# Mutating a nanobody against Defective in cullin neddylation protein

The target is Defective in cullin neddylation protein from Neocallimastigaceae.

Target sequence: MDFFRSMKNKIPSLREELNDSEIFKKIYRFAFLFGRQETQRSLELDIAIGLWQLLLPNKFKHLELWCDYLQNEYKRAISRDTWNLLLEFVNTVDEKMTNYDADGAWPVLIDNFVEYAKPIINNEN

Starting nanobody, numbered sequentially: QVQLQESGGGLVQPGGSLRLSCAASGSSIRGLILGWYRQPPGKQREWVATIIMTWLKFYADSVKGRFAISRDNAKNTVYLQMNDLKPEDTAVYYCNAYNILTDSWGQGTQVTVSS

Structure prediction before any mutation:
Amino acid sequence: MDFFRSMKNKIPSLREELNDSEIFKKIYRFAFLFGRQETQRSLELDIAIGLWQLLLPNKFKHLELWCDYLQNEYKRAISRDTWNLLLEFVNTVDEKMTNYDADGAWPVLIDNFVEYAKPIINNEN
Amino acid sequence: QVQLQESGGGLVQPGGSLRLSCAASGSSIRGLILGWYRQPPGKQREWVATIIMTWLKFYADSVKGRFAISRDNAKNTVYLQMNDLKPEDTAVYYCNAYNILTDSWGQGTQVTVSS
Repeated sequence: MDFFRSMKNKIPSLREELNDSEIFKKIYRFAFLFGRQETQRSLELDIAIGLWQLLLPNKFKHLELWCDYLQNEYKRAISRDTWNLLLEFVNTVDEKMTNYDADGAWPVLIDNFVEYAKPIINNEN
Repeated sequence: QVQLQESGGGLVQPGGSLRLSCAASGSSIRGLILGWYRQPPGKQREWVATIIMTWLKFYADSVKGRFAISRDNAKNTVYLQMNDLKPEDTAVYYCNAYNILTDSWGQGTQVTVSS
């Protein structure tokens, strides 16, 4: 897979810049464009999952649950809006998702994930 | 920092099989992209296989269909099952774990395929 090997080779030169949250956000958003096939508007699911695993370690508590949900329930390519807004979700919504506003401007996929995830995360049956 | 140690190498005849293990210590392999690389005698290190999560797997063309990568997060271990081995598979095999923050390598295990 050329894409992930290419990203691996670039990471050392980027690490010092990734400490700045605004620079990280720009690199994160650019990764969508870099990973997208030139003929498509959306990002292939396998590529999106790999990029999230690469870029979001220790930033997203529920990263594994998110990726498993996408593989098992969603199975479709990722829109630019979903890609960009996942980082906003990670930065602004707490680990138990208690401050999640279902009436906010979230993509339907993130709304659906929150409904799926809350019972599991809160362990309240 | 994760520390990685490969094992399971050895001498095997062509057509044979070996299973390599890479035990991690110091921290969890969760959240890391894991891979196997190899360095044939007198050649540069080359990529063999990558696993993302427990199920998203990629292979070099030269090993596709013969090698299988897997991971067990509970045992903090990554594996490489090598089947139908050929003399050109002879190399030191290294495991690697990385993400945006870290890039860790094992010390390697020798695999020799010879009659």

All structures and binding outcomes here are computed, not measured.

## Step 1: Ile33 to Trp and Phe58 to Trp

Q: Binder Ile33 in CDR1 rests on target Leu54, and Phe58 in CDR2 on target Met1 and Phe4. Is changing both to Trp a predicted upgrade over the starting baseline?

A: No, it's a downgrade, and both mutations are dropped. The variant cannot be placed reliably; one or both indole rings may be too bulky.

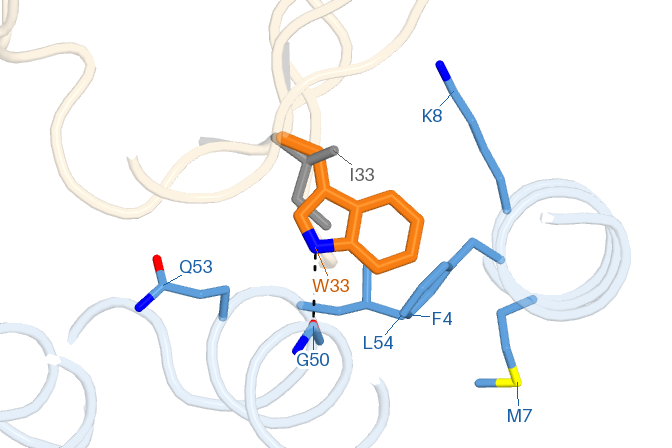
Ile33 to Trp, with the old side chain gray, the new one orange, and target residues including Phe4, Gln53 and Leu54 blue. Throughout, dashed lines are the polar contacts of just the one model drawn; the description keeps to bonds found in a majority of the models.

## Step 2: Met53 to Gly and Thr102 to Ile

Q: Met53 in CDR2 lies against target Gln53, Glu64 and Cys67, while Thr102 in CDR3 grazes target Arg15. With Gly and Ile there, would the complex be more or less stable?

A: Less stable, by prediction, so the baseline stays. The geometry is uncertain, but glycine may cost packing and loosen the loop.

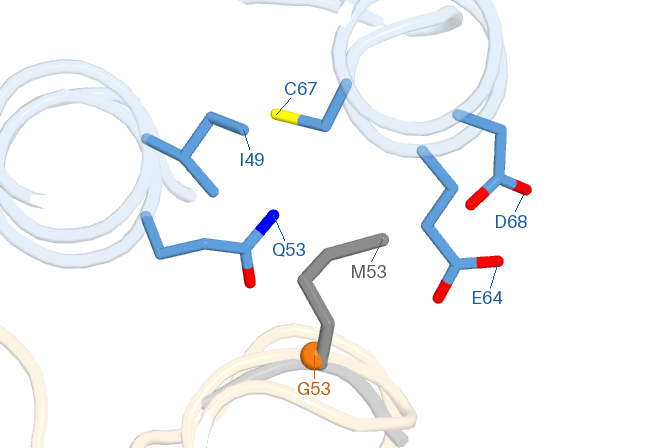
Met53 to Gly, overlaid on the earlier pose, near target Gln53, Glu64 and Cys67.

## Step 3: Phe58 to Tyr

Q: Binder Phe58 touches target Met1 and Phe4. Is Tyr predicted to improve on the baseline?

A: Yes, an improvement, and it is kept. Tyrosine touches the same residues, so its contacts do not explain the gain. Its hydroxyl may suit a partly exposed site. Elsewhere, binder Arg30 and Ile33 gain contact with target Gln53.

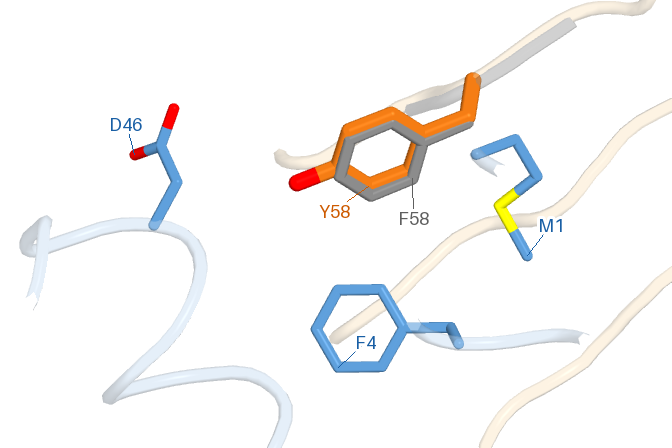
Phe58 to Tyr beside target Met1, Phe4 and Asp46.

## Step 4: Tyr98 to Phe and Ile100 to Tyr

Q: In CDR3, Tyr98 meets target Lys8, Ile11 and Leu54, and Ile100 sits among target Ile11, Leu18, Leu54, Leu55 and Pro57. Do Phe98 and Tyr100 bring stronger binding?

A: No, predicted binding roughly matches the baseline, which stays. Phe98 loses target Ile11, while Tyr100 additionally reaches target Lys59. This hydrophobic patch apparently has room for a ring.

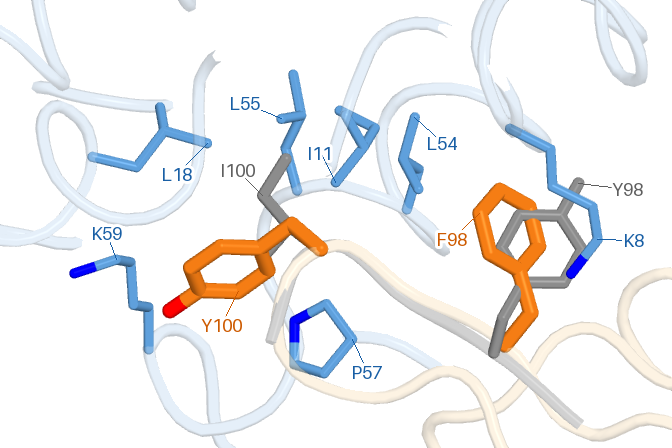
Ile100 to Tyr and Tyr98 to Phe near target Lys8, Leu54 and Lys59.

## Step 5: Met53 to Arg and Ile100 to Tyr

Q: Binder Met53 now contacts target Ile49, Gln53, Leu63 and Cys67, and Ile100 occupies the hydrophobic patch. What is the predicted effect of Arg53 with Tyr100 on binding?

A: Negative, so neither is kept. Arg53 forms salt bridges with target Glu64 and Asp68 but leaves Gln53 and Leu63, and Tyr100 loses packing against target Leu54 and Pro57. Exposed charge pairs may not repay the lost packing.

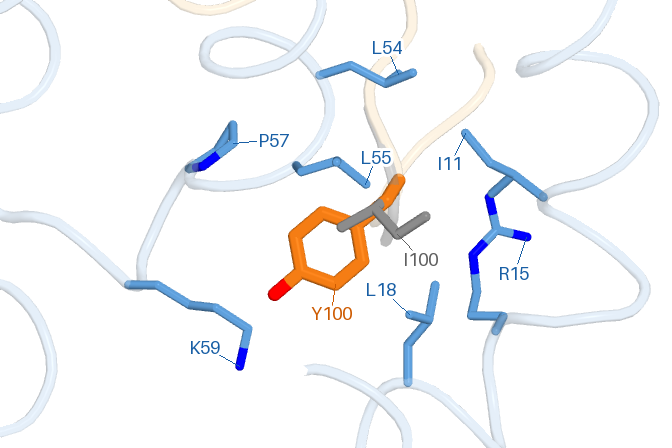
Ile100 to Tyr among target Ile11, Arg15, Leu18 and Leu55.

## Step 6: Arg30 to Tyr and Ile52 to Asn

Q: Arg30 in CDR1 forms a salt bridge with target Glu64, and Ile52 in CDR2 nestles against target Phe4, Gly50 and Gln53. Is Tyr30 with Asn52 an upgrade?

A: No, it's a large predicted downgrade and is discarded. No dependable arrangement emerges. Removing a charge pair or putting an amide against a nonpolar surface could each be responsible.

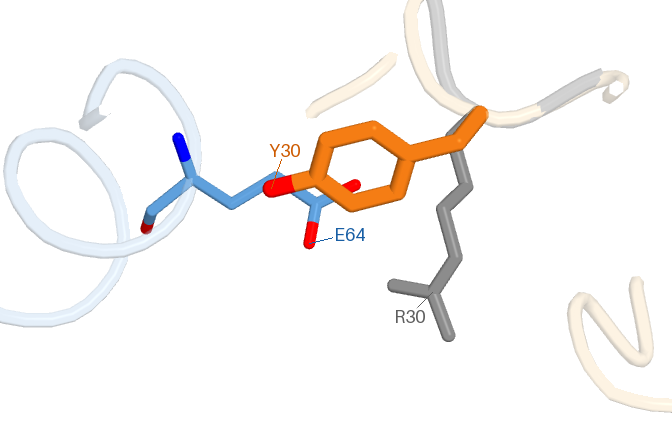
Arg30 to Tyr, overlaid on the earlier pose, beside target Glu64.

## Step 7: Leu32 to Tyr and Tyr98 to Phe

Q: Leu32 in CDR1 hydrogen-bonds through its backbone to target Gln53, and binder Tyr98 meets target Lys8, Ile11 and Leu54. Would Tyr32 and Phe98 make the complex more or less stable?

A: More stable, as modelled, and both join the baseline. Tyr32 keeps the backbone bond, and Phe98 retains target Lys8 and Leu54. New hydrogen bonds link binder Met53 to target Gln53 and binder Asn96 to target Lys8, suggesting an indirect benefit that neither mutation can claim alone.

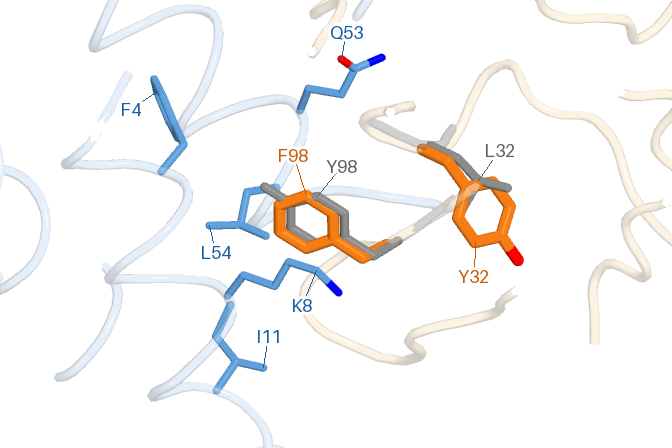
Tyr98 to Phe and Leu32 to Tyr near target Lys8, Gln53 and Leu54.

## Step 8: Trp55 to Gln

Q: Trp55 in CDR2 covers target Ile49, Cys67, Asp68 and Gln71, hydrogen-bonding to the last. Is Gln predicted to be an improvement?

A: No, a big step backward, so Trp55 stays. Glutamine touches only target Gln71, probably because a slim polar chain cannot replace a broad aromatic face.

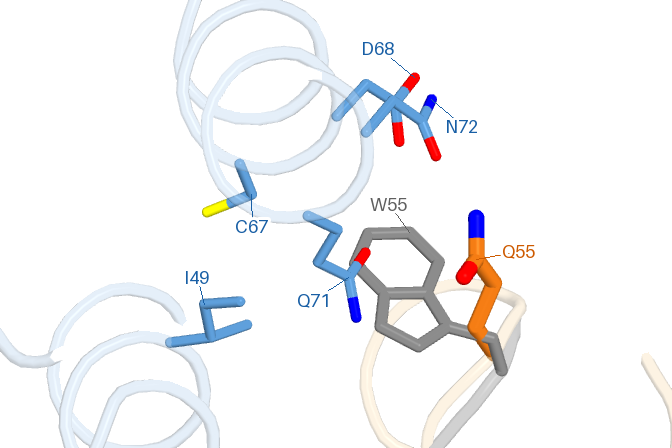
Trp55 to Gln beside target Ile49, Cys67 and Gln71.

## Step 9: Tyr32 to Gln and Asn99 to Val

Q: Binder Tyr32 and Asn99 make backbone hydrogen bonds to target Gln53 and Arg15 respectively, and Asn99 also touches target Pro57. Do Gln32 and Val99 strengthen binding?

A: No, predicted binding weakens sharply, and both are dropped. Without a trustworthy structure the cause is unclear, though branched valine might distort CDR3.

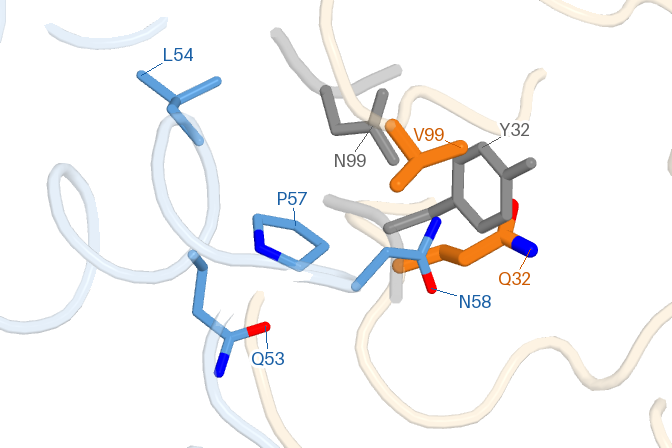
Asn99 to Val and Tyr32 to Gln near target Gln53 and Pro57.

## Step 10: Tyr58 to Phe and Phe98 to Tyr

Q: Binder Tyr58 rests on target Met1, and binder Phe98 on target Lys8 and Leu54. What is the predicted effect of swapping their side chains?

A: Negative, and the baseline holds. Both rings keep their partners, but the hydrogen bonds gained in step 7 disappear, perhaps reflecting a shift in how the nanobody sits.

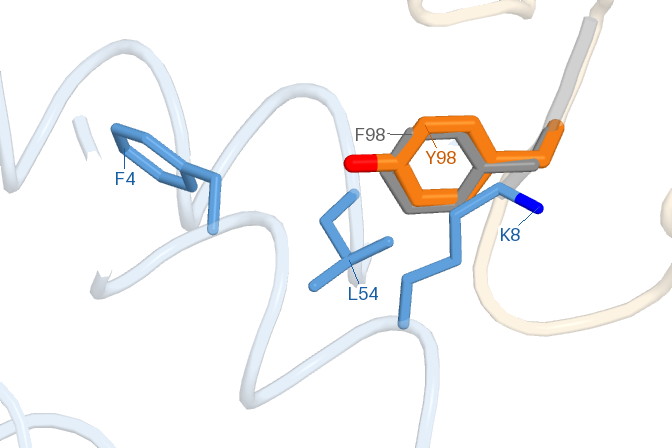
Phe98 to Tyr beside target Phe4, Lys8 and Leu54.

## Step 11: Tyr32 to Gln and Trp55 to Phe

Q: Binder Tyr32 bonds to target Gln53, while binder Trp55 spans target Ile49, Cys67, Asp68 and Gln71. Is Gln32 with Phe55 an upgrade?

A: No, it's a predicted sideways move and is not adopted. Gln32 only brushes target Gln53, but Phe55 still covers target Ile49, Cys67 and Gln71, so a smaller aromatic seems sufficient. Tolerance of Gln32 here casts suspicion on Val99 in step 9.

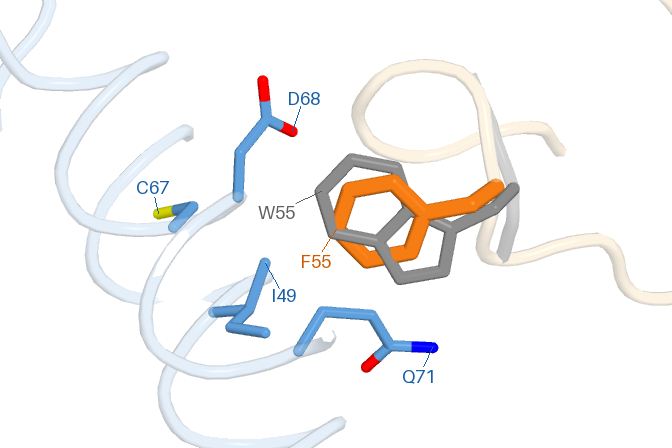
Trp55 to Phe against target Ile49, Cys67, Asp68 and Gln71.

## Step 12: Phe98 to Tyr

Q: Binder Phe98 lies against target Lys8 and Leu54. With Tyr98 alone, would the complex be more or less stable?

A: About equally stable, by prediction, so Phe98 remains. Tyrosine adds a hydrogen bond to the backbone of target Phe4, while binder Asn96 loses its bond to target Lys8. The two may cancel.

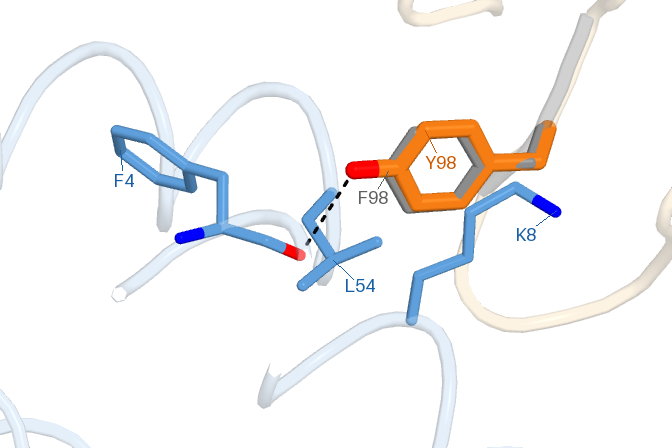
Phe98 to Tyr with target Phe4, Lys8 and Leu54.

## Step 13: Tyr58 to Phe

Q: Binder Tyr58 leans on target Met1. Is Phe58 alone predicted to be an improvement?

A: No, a step backward, and Tyr58 stays. Phenylalanine merely skims target Asp2, and binder Met53 and Trp55 lose hydrogen bonds. Together with steps 3 and 12, this suggests the missing hydroxyl also explains step 10.

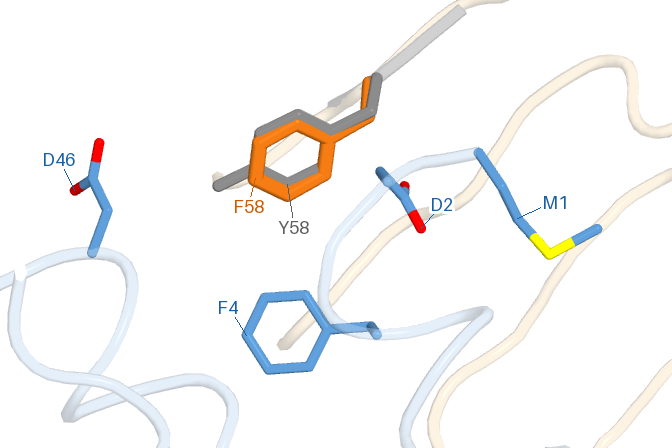
Tyr58 to Phe near target Met1, Asp2, Phe4 and Asp46.

## Step 14: Met53 to Arg and Ile100 to Tyr

Q: Binder Met53 touches target Ile49, Gln53, Leu63 and Cys67, and Ile100 fills the patch around target Leu18. Do Arg53 and Tyr100 strengthen binding on the present baseline?

A: Yes, stronger binding is predicted, and both are kept. Arg53 lies along target Ile49, Glu64 and Cys67 and hydrogen-bonds to Gln53. Tyr100 reaches target Phe24 and Lys59 and bonds to the backbone of Pro57. Only binder Tyr32 and Phe98 distinguish this variant from the one in step 5, so they presumably let the pair settle differently.

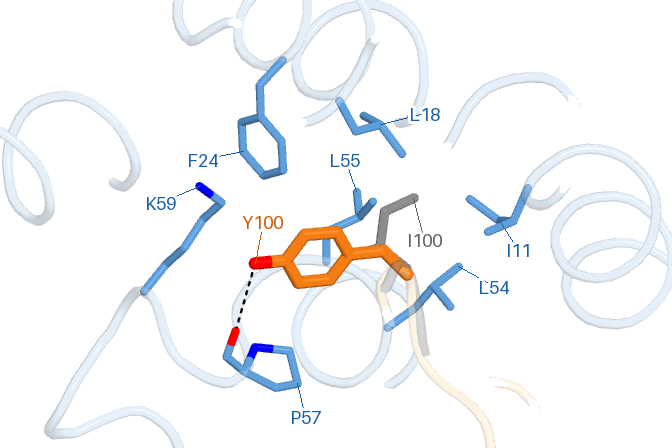
Ile100 to Tyr among target Leu18, Phe24, Pro57 and Lys59.

## Step 15: Asn96 to Leu

Q: Asn96 in CDR3 hydrogen-bonds to target Lys8. What is the predicted effect of Leu on binding?

A: Positive, and it enters the baseline. Leucine packs against Lys8, plausibly suiting that target residue's long hydrocarbon stem. Target Arg15 also gains a backbone hydrogen bond from binder Thr102 and a salt bridge with binder Asp103.

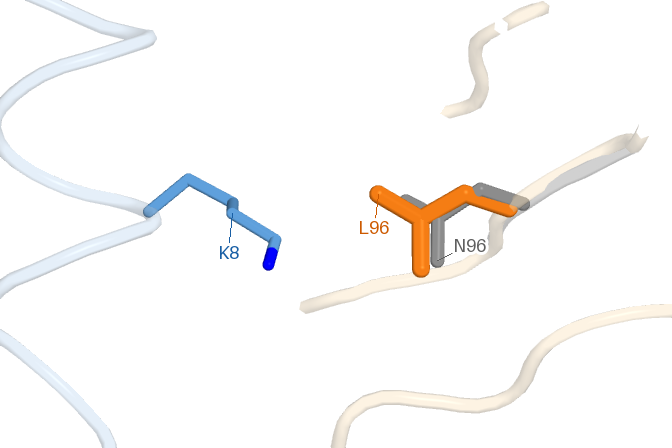
Asn96 to Leu beside target Lys8.

## Step 16: Arg53 to Leu and Asn99 to Thr

Q: Binder Arg53 now pairs with target Glu64 and bonds to Gln53, while binder Asn99 contacts target Arg15 and Pro57. Is Leu53 with Thr99 an upgrade?

A: No, it's a steep predicted downgrade and is rejected. The binding mode is unresolved. Leucine cannot make arginine's polar contacts, and threonine, like valine, branches near the backbone; either could matter.

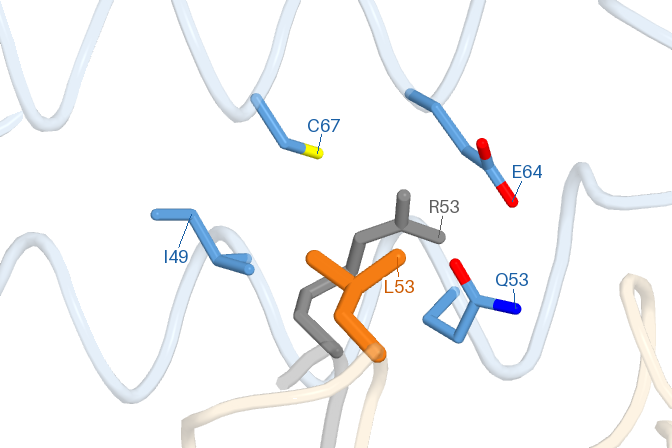
Arg53 to Leu near target Ile49, Gln53, Glu64 and Cys67.

## Step 17: Thr102 to Ile

Q: Binder Thr102 hydrogen-bonds through its backbone to target Arg15. Would Ile make the complex more or less stable?

A: About equally stable, as computed, so Thr102 stays. The bond survives, probably because it asks little of the side chain.

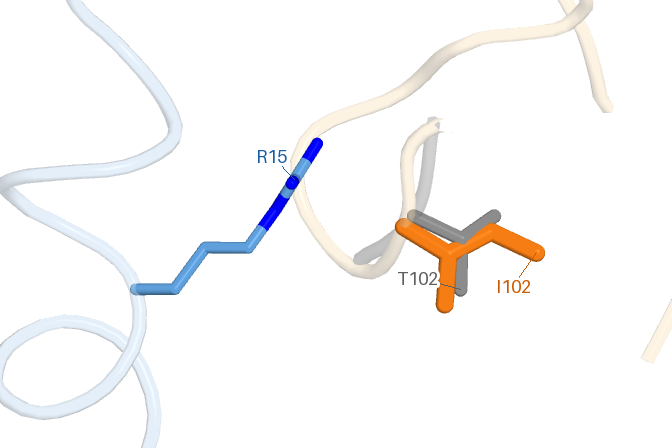
Thr102 to Ile beside target Arg15.

## What this target wants from a binder

The best design comes from step 15 and is predicted to bind far better than the start. It carries Leu32 to Tyr, Met53 to Arg, Phe58 to Tyr, Asn96 to Leu, Tyr98 to Phe and Ile100 to Tyr.

Final sequence: QVQLQESGGGLVQPGGSLRLSCAASGSSIRGYILGWYRQPPGKQREWVATIIRTWLKYYADSVKGRFAISRDNAKNTVYLQMNDLKPEDTAVYYCLAFNYLTDSWGQGTQVTVSS

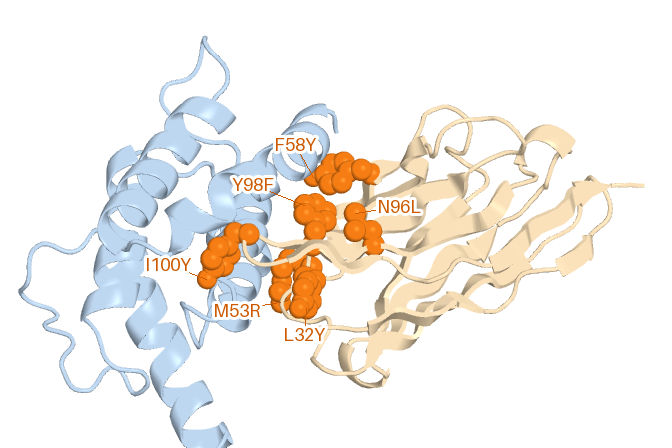
The final complex, with the target pale blue, the binder pale orange and the changed side chains as orange spheres.

In CDR2, the predictions favor an aromatic at position 55 over target Ile49 and Cys67, and Tyr rather than Phe at 58 beside target Met1. In CDR3, they favor Leu96 against target Lys8 and accept Phe or Tyr at 98. Binder Arg53, by target Glu64, and Tyr100, in the hydrophobic patch, are favored as a pair once Tyr32 and Phe98 are present.

The CDR3 backbone and binder Asp103 hold target Arg15, so loop shape probably matters too. The predictions argue against Gln at binder position 55. Less certainly, since these mutations come in pairs, they discourage Trp at 33 or 58, Gly or Leu at 53, Val or Thr at 99, and giving up the charge of Arg30 or the nonpolar Ile52.